# Sequence changes in a nanobody designed against an aryl-sulfate sulfotransferase

The starting design is a 123-residue nanobody (VHH) that sits with all three CDRs against helices and adjoining loops of its target, an aryl-sulfate sulfotransferase from Alphaproteobacteria. All structures are computer models, and every effect on binding is predicted from them rather than measured.

Target sequence (possibly one domain of the protein): MIKRSITLAGHKTSLALEDEFWTALELIAQKNHQSLPNLISQIDASRTDKNLSSAIRVFVLKYFQNTARTTRSAKPANQ

Starting nanobody: QVQLVESGGALVQPGGSLRLSCAASGFTTPISLMRWYRQAPGKEREWVAGILSVNGAPSYEDSVKGRFTISRDDARNTVYLQMNSLKPEDTAVYYCAAEAPIRGRPFVTEDYWGQGTQVTVSS

Here is the predicted structure of the unmutated complex.
């Protein structure tokens, strides 16, 4: 677990994550050309009742989710 | 197989608006990130905007902030770029790119590119 101080909505927050999650967040932020604090703030704003550490881990899991999905057309429509 | 198809490029006067679309098909894994790039004649391709699929979080290059809006239709695997207050310097071929996990490879993703759509802003 690595602790970092991150400013969220104008407040400093201490956040502890496994190193693999910090690395993944940094990569995702870089790929979307945004700062790590901004990415974490967006995750925080969109989370439901989970604590922030848990919401981040789920976010990272979903980003790399490689479970097959069936696509149905050249213009896919999900229902 | 995997296909990204951009549409909506046109000739428009300065100050005008366009909406680009990028329809994704054939992906066997969920798309993680959709991005727009552009390439003007004689220049390198540059990043314009991106949107994360997980939470819909957008990001923009500084010169387009407040004028361009990226959005995603979660049901259709389609991303849009609404371009307002267009300027001659926005003239470029606009490319859609998608990043998706590789099936069977944990924590590895791959980029896919569309063919591009031409946007021309001229009086």
């Amino acid at each position: 677990m690595i602790k970092r101080s991150i400013t969220l909505a104008g407040h400093k927050t201490s956040l502890a994550l496994e190193d693999e999650f910090w690395t993944a967040l940094e990569l995702i932020a870089q790929k979307n050309h945004q700062s790590l604090p901004n990415l974490i703030s967006q995750i925080d704003a969109s989370r439901t009742d989970k604590n922030l550490s848990s919401a981040i881990r789920v976010f990272v899991l979903k980003y790399f989710q490689n479970t097959a999905r069936t696509t149905r057309s050249a213009k896919p429509a999900n229902q | 197989q995997v296909q990204l198809v951009e549409s909506g490029g046109a000739l428009v006067q300065p100050g005008g608006s366009l909406r680009l679309s990028c329809a994704a098909s054939g992906f066997t894994t969920p798309i993680s990130l959709m991005r727009w790039y552009r390439q003007a004649p004689g220049k390198e391709r540059e990043w314009v905007a991106g949107i994360l699929s997980v939470n819909g979080a957008p990001s923009y290059e500084d010169s387009v902030k407040g004028r361009f809006t990226i959005s995603r239709d979660d049901a259709r695997n389609t991303v849009y770029l609404q371009m307002n207050s267009l300027k001659p310097e926005d003239t470029a071929v606009y490319y859609c790119a998608a990043e998706a996990p590789i099936r069977g490879r944990p924590f590895v993703t791959e980029d896919y590119w569309g063919q591009g759509t031409q946007v021309t802003v001229s009086s």

Residues are numbered sequentially along each chain, not by an antibody scheme. In CDR1, S32 hydrogen-bonds to the backbone of target Y63, and L33 lies against target K31 and N32. In CDR2, L52, V54 and N55 gather around target F59. In CDR3, E99 pairs with target K31 and hydrogen-bonds to target Y63, while P101, F107 and T109 surround target F64. Framework W47 meets target H33.

(1) R103→P is predicted to be neutral. This CDR3 arginine rests on target A68, whereas proline makes no lasting contact, which suggests that the A68 contact contributes little. The starting design remains the parent.

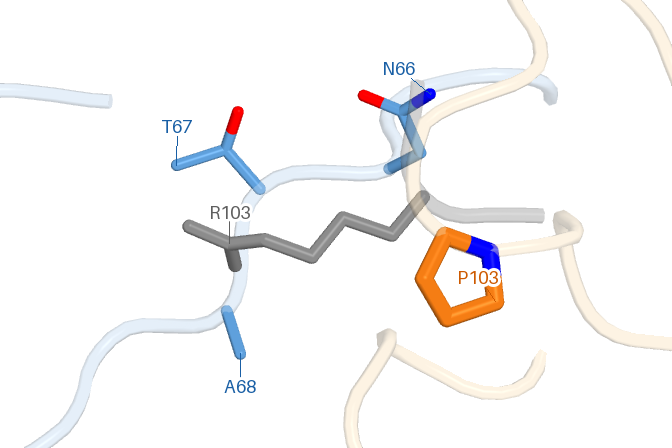
R103→P near target N66, T67 and A68, with the old side chain in gray, the new one in orange and target residues in blue. The close-ups each come from a single predicted structure, whose polar contacts are dashed; only those that persist from model to model count as bonds in the text.

(2) P106→E with V108→R is predicted to strengthen binding. Before and after, these CDR3 positions only graze target N66 and F64, respectively. The visible gain lies elsewhere, in a new salt bridge between binder D111 and target K31. The added charges may act indirectly through the loop's conformation, but neither change can be credited alone. This mutant becomes the parent.

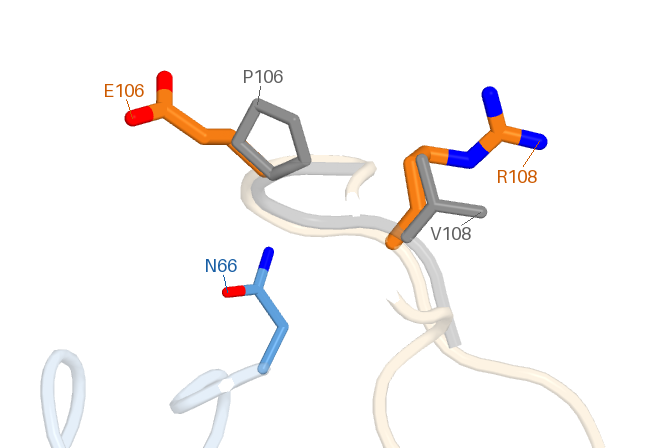
P106→E and V108→R, shown with target N66.

(3) With P101→E, the modelled interaction gets much weaker. The CDR3 proline fits against target F64, Q65 and N66, and the mutant cannot be placed reliably on the target. Glutamate probably loosens a loop that proline constrains, while bringing a charge next to an aromatic ring.

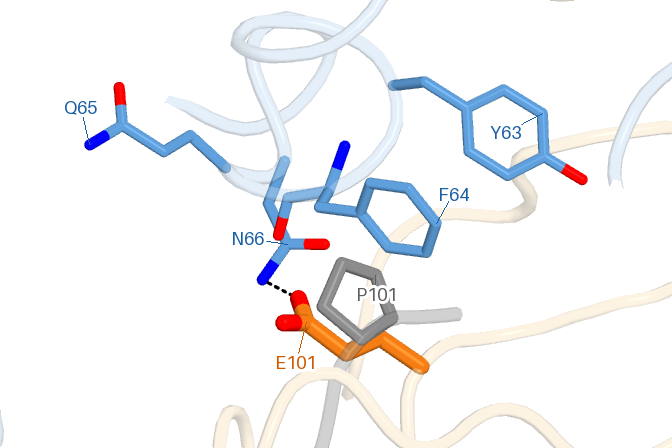
P101→E beside target Y63, F64, Q65 and N66.

(4) The mutant carrying N55→W and R103→V is expected to be a weaker binder. In CDR2, tryptophan keeps the contact with target F59 and also reaches target I43 and S46, but neighboring binder V54 loses target Y63. Valine, like arginine, touches target A68. The bulky indole may disturb CDR2 packing despite its wider reach, although the two changes are not separated here.

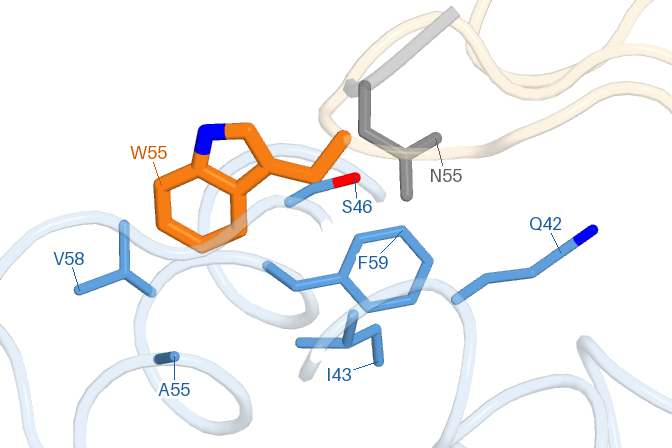
N55→W among target Q42, I43, S46 and F59.

(5) V54→Q with R103→Y is predicted to weaken binding. Glutamine stays against target F59 and K62 and hydrogen-bonds to the F59 backbone, but gives up target Y63. At position 103, contact moves from target A68 to N66 and T67. Binder S59 gains a hydrogen bond to the backbone of target H33, while binder N55 leaves target F59 and binder P58 loses its backbone bond to target Q42. The new polar contacts apparently do not repay the disturbance to CDR2.

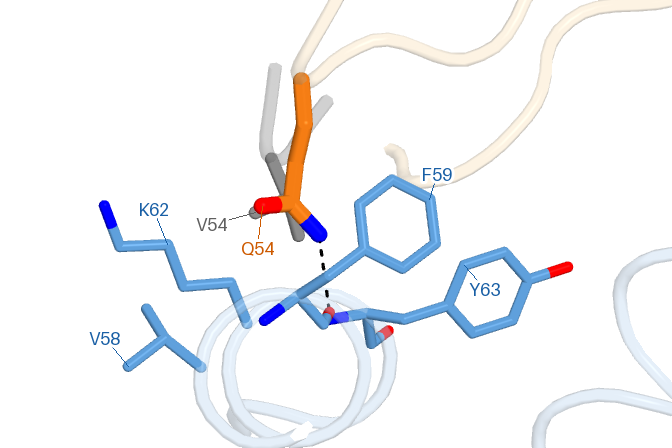
V54→Q beside target V58, F59, K62 and Y63.

(6) Together, E99→S and D111→Y are predicted to be strongly deleterious. In the parent's CDR3, E99 lies against target K31 and Y63 and hydrogen-bonds to the latter, while D111 forms a salt bridge with target K31. The mutant has no dependable binding geometry, plausibly because both carboxylates near that lysine are gone.

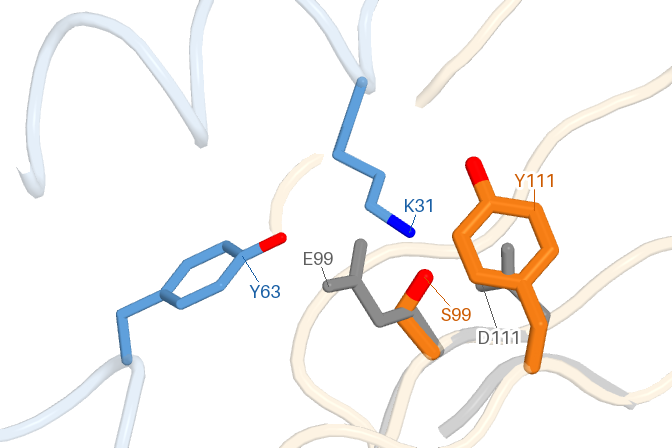
E99→S and D111→Y overlaid on the parent's pose, with target K31 and Y63.

(7) L52→H with D111→W makes the modelled interaction much weaker. L52 in CDR2 covers target F59 and Y63, and D111 pairs with target K31. No convincing complex emerges for the mutant. The cause could be a polar imidazole on a hydrophobic patch, the missing carboxylate, or both.

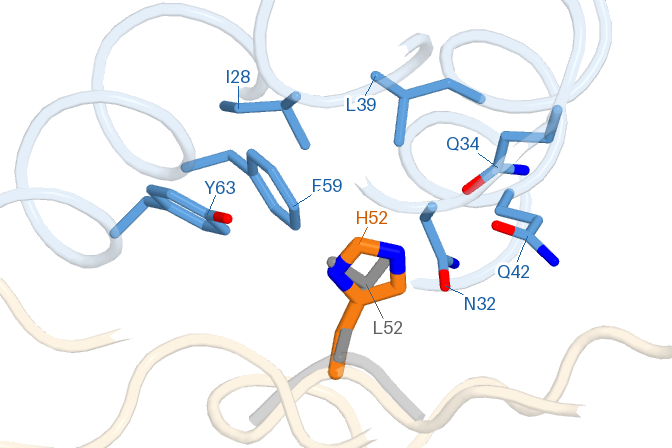
L52→H overlaid on the parent's pose, among target I28, N32, L39, F59 and Y63.

(8) The P101→F mutant is expected to be a far weaker binder. Phenylalanine touches target Y63 and F64 instead of following target F64 through N66, and the nanobody shifts. Binder L52 trades target F59 for I28 and N32, and binder E99 gains a salt bridge to target K31. CDR1, however, loses the S32 bond to target Y63 and the T29 contact with target N66. Hydrophobicity alone thus seems unable to replace proline's compact, rigid ring.

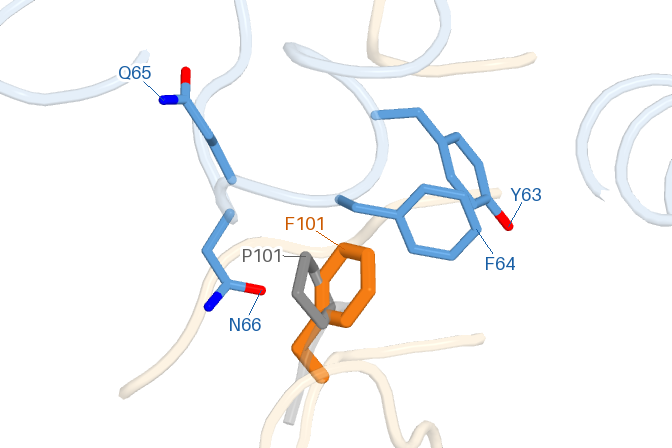
P101→F with target Y63, F64, Q65 and N66.

(9) L33→R is predicted to weaken binding greatly. This CDR1 leucine nestles against target K31, N32 and Y63, and with arginine the nanobody's placement becomes uncertain. A longer, positive side chain probably fits poorly here and repels the target lysine.

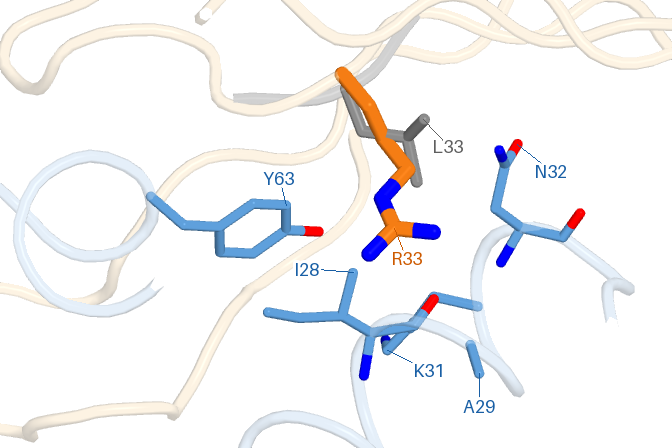
L33→R overlaid on the parent's pose, near target I28, K31, N32 and Y63.

(10) Combining P58→Q with P101→Y is predicted to be highly deleterious. In the parent, the backbone of P58 in CDR2 bonds to target Q42, and P101 lies along target F64, Q65 and N66. The mutant yields no trustworthy arrangement. Given the single changes in mutants 3 and 8, losing P101 could be explanation enough, so the effect of Q58 is unknown.

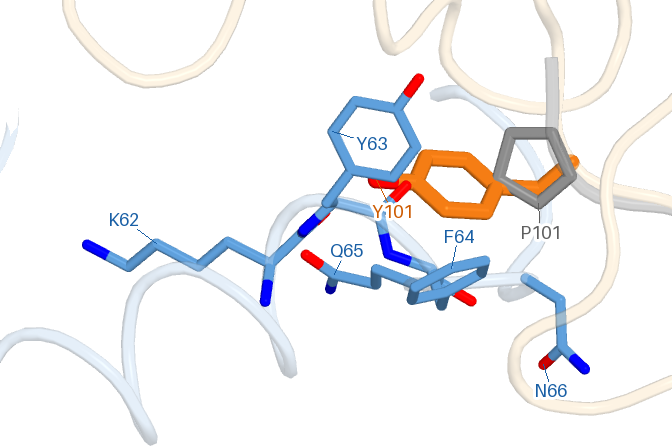
P101→Y overlaid on the parent's pose, beside target K62 through N66.

(11) With P101→L and R103→Y, the modelled interaction gets far weaker. Leucine retains only target F64, while tyrosine exchanges the contact with target A68 for hydrogen bonds to the backbone of target F64 and Q65. The nanobody moves: binder P30 replaces T29 against target N66, binder L52 leaves target Y63 for I28 and N32, and binder S32 loses its bond to target Y63. The resemblance to mutant 8 points to the missing proline.

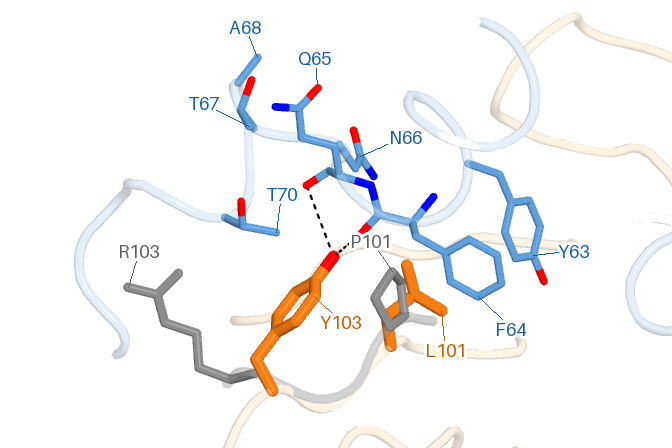
P101→L and R103→Y along target Y63 through A68.

(12) R35→D with G104→S is expected to give a much weaker binder. R35 in CDR1 hydrogen-bonds to the backbone of target K31, whereas G104 in CDR3 just brushes target N66. The mutant finds no well-defined position. Aspartate cannot donate arginine's hydrogen bond, and serine may restrict a turn that glycine allows, so either change could be responsible.

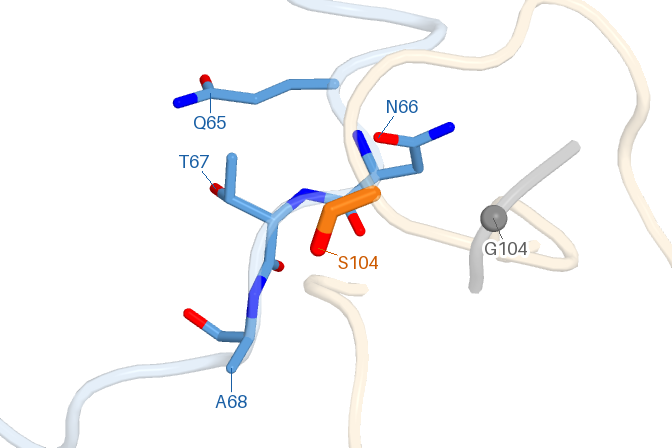
G104→S overlaid on the parent's pose, near target Q65, N66, T67 and A68.

(13) L52→F is predicted to be beneficial. Phenylalanine keeps leucine's contacts with target F59 and Y63 and extends to target I28, N32 and L39. Nearby, binder N55 gains a hydrogen bond to target S46, although binder V54 loses target Y63. A larger nonpolar ring appears to fill this mostly hydrophobic patch more completely, without the polarity of the histidine in mutant 7. This mutant becomes the parent.

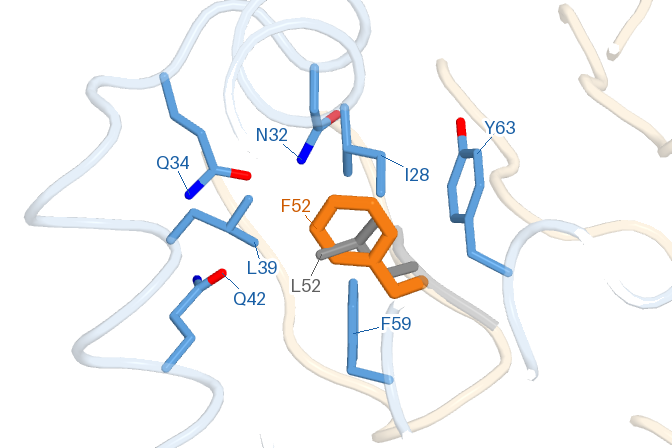
L52→F among target I28, N32, L39, F59 and Y63.

(14) With E99→D and the reversion E106→P, the modelled interaction gets stronger. Aspartate no longer rests against target Y63 but keeps the hydrogen bond to it, and its contact with target K31 now includes a salt bridge. Binder L33 and T109 also gain contact with target Y63. Position 106 still only skims target N66. The shorter acid may let the surfaces settle closer, although its effect is not isolated. Both changes are carried forward.

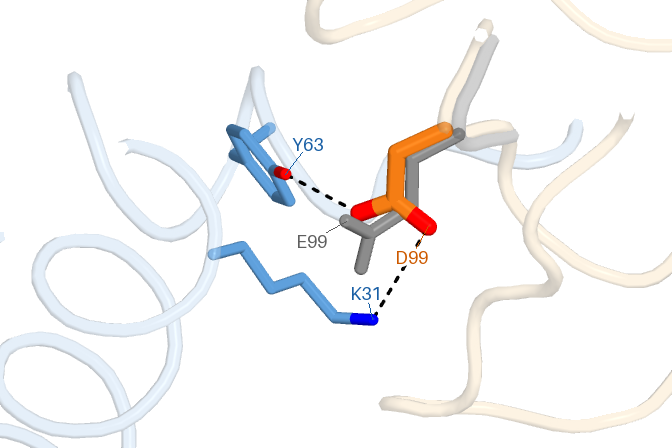
E99→D with target K31 and Y63.

(15) N55→V with P101→Y is predicted to weaken binding sharply. Valine keeps target F59 and adds target Q42 and I43, but cannot form asparagine's hydrogen bond to target S46. Tyrosine keeps target F64 and exchanges target Q65 and N66 for T67. As the nanobody shifts, the backbone bond to target Q42 passes from binder P58 to A57, and binder I102 loses its backbone bond to target N66. Replacing the proline is again a likely cause, though valine may contribute.

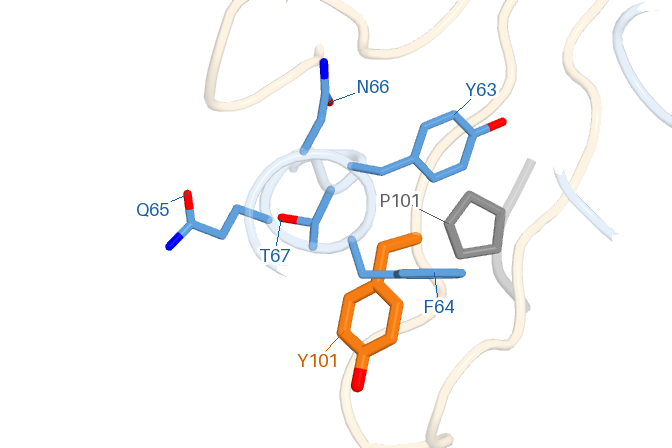
P101→Y beside target Y63 through T67.

(16) G50→L with P106→N is predicted to be strongly deleterious. In CDR2, leucine presses on target N32, which glycine hardly reaches, while position 106 remains at the fringe of target N66. Binder W47 loses its contact with target N32, and binder I102 loses its backbone bond to target N66. Leucine may crowd out the tryptophan, and asparagine may alter CDR3. Since position 106 accepts glutamate as well as proline, crowding seems the likelier explanation.

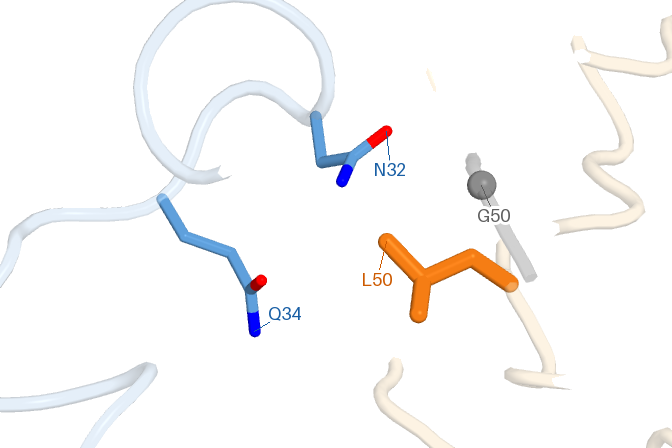
G50→L with target N32 and Q34.

The best design overall is mutant 14, which differs from the start by L52→F, E99→D and V108→R. It is expected to be a much stronger binder than the starting design, and its interface is modelled with confidence.

Final nanobody: QVQLVESGGALVQPGGSLRLSCAASGFTTPISLMRWYRQAPGKEREWVAGIFSVNGAPSYEDSVKGRFTISRDDARNTVYLQMNSLKPEDTAVYYCAADAPIRGRPFRTEDYWGQGTQVTVSS

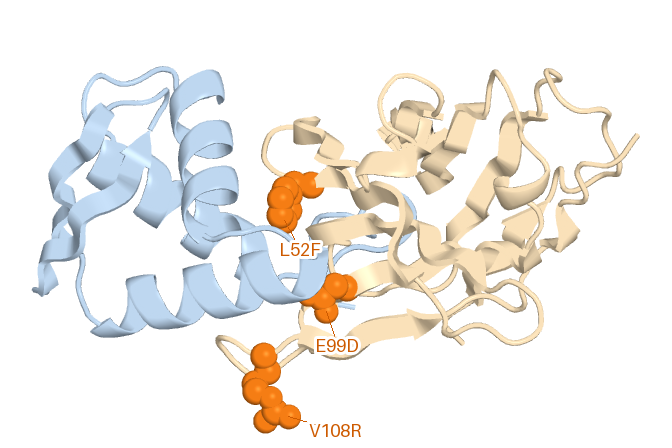
The final complex, with the target in pale blue, the nanobody in pale orange and the side chains that differ from the start as orange spheres.

Against this target, the predictions favor a large nonpolar ring at binder position 52, spanning target I28, L39, F59 and Y63, with V54 and N55 alongside. Around target K31 they favor nonpolar L33, the hydrogen-bond donor R35 and an acid at position 99, which is aspartate in the best design. Along target F64 to N66 they consistently favor proline at 101, supported by F107, T109 and the backbone of I102, while binder S32 holds the backbone of target Y63. Framework Y37 and W47 cover target H33, and a small residue at binder position 50 probably leaves W47 room to reach target N32. Binder positions 103, 106 and 108 appear more tolerant, and the separate value of R108 is unresolved.

The predictions argue against replacing P101 or placing a positive charge at position 33. With less certainty, because the changes come in pairs, they also disfavor removing the acids near target K31, polar side chains at 52 or 54, and bulk at 50 or 55. Added contacts appear to help only when the nanobody keeps its seating and the main hydrogen bonds that hold it there.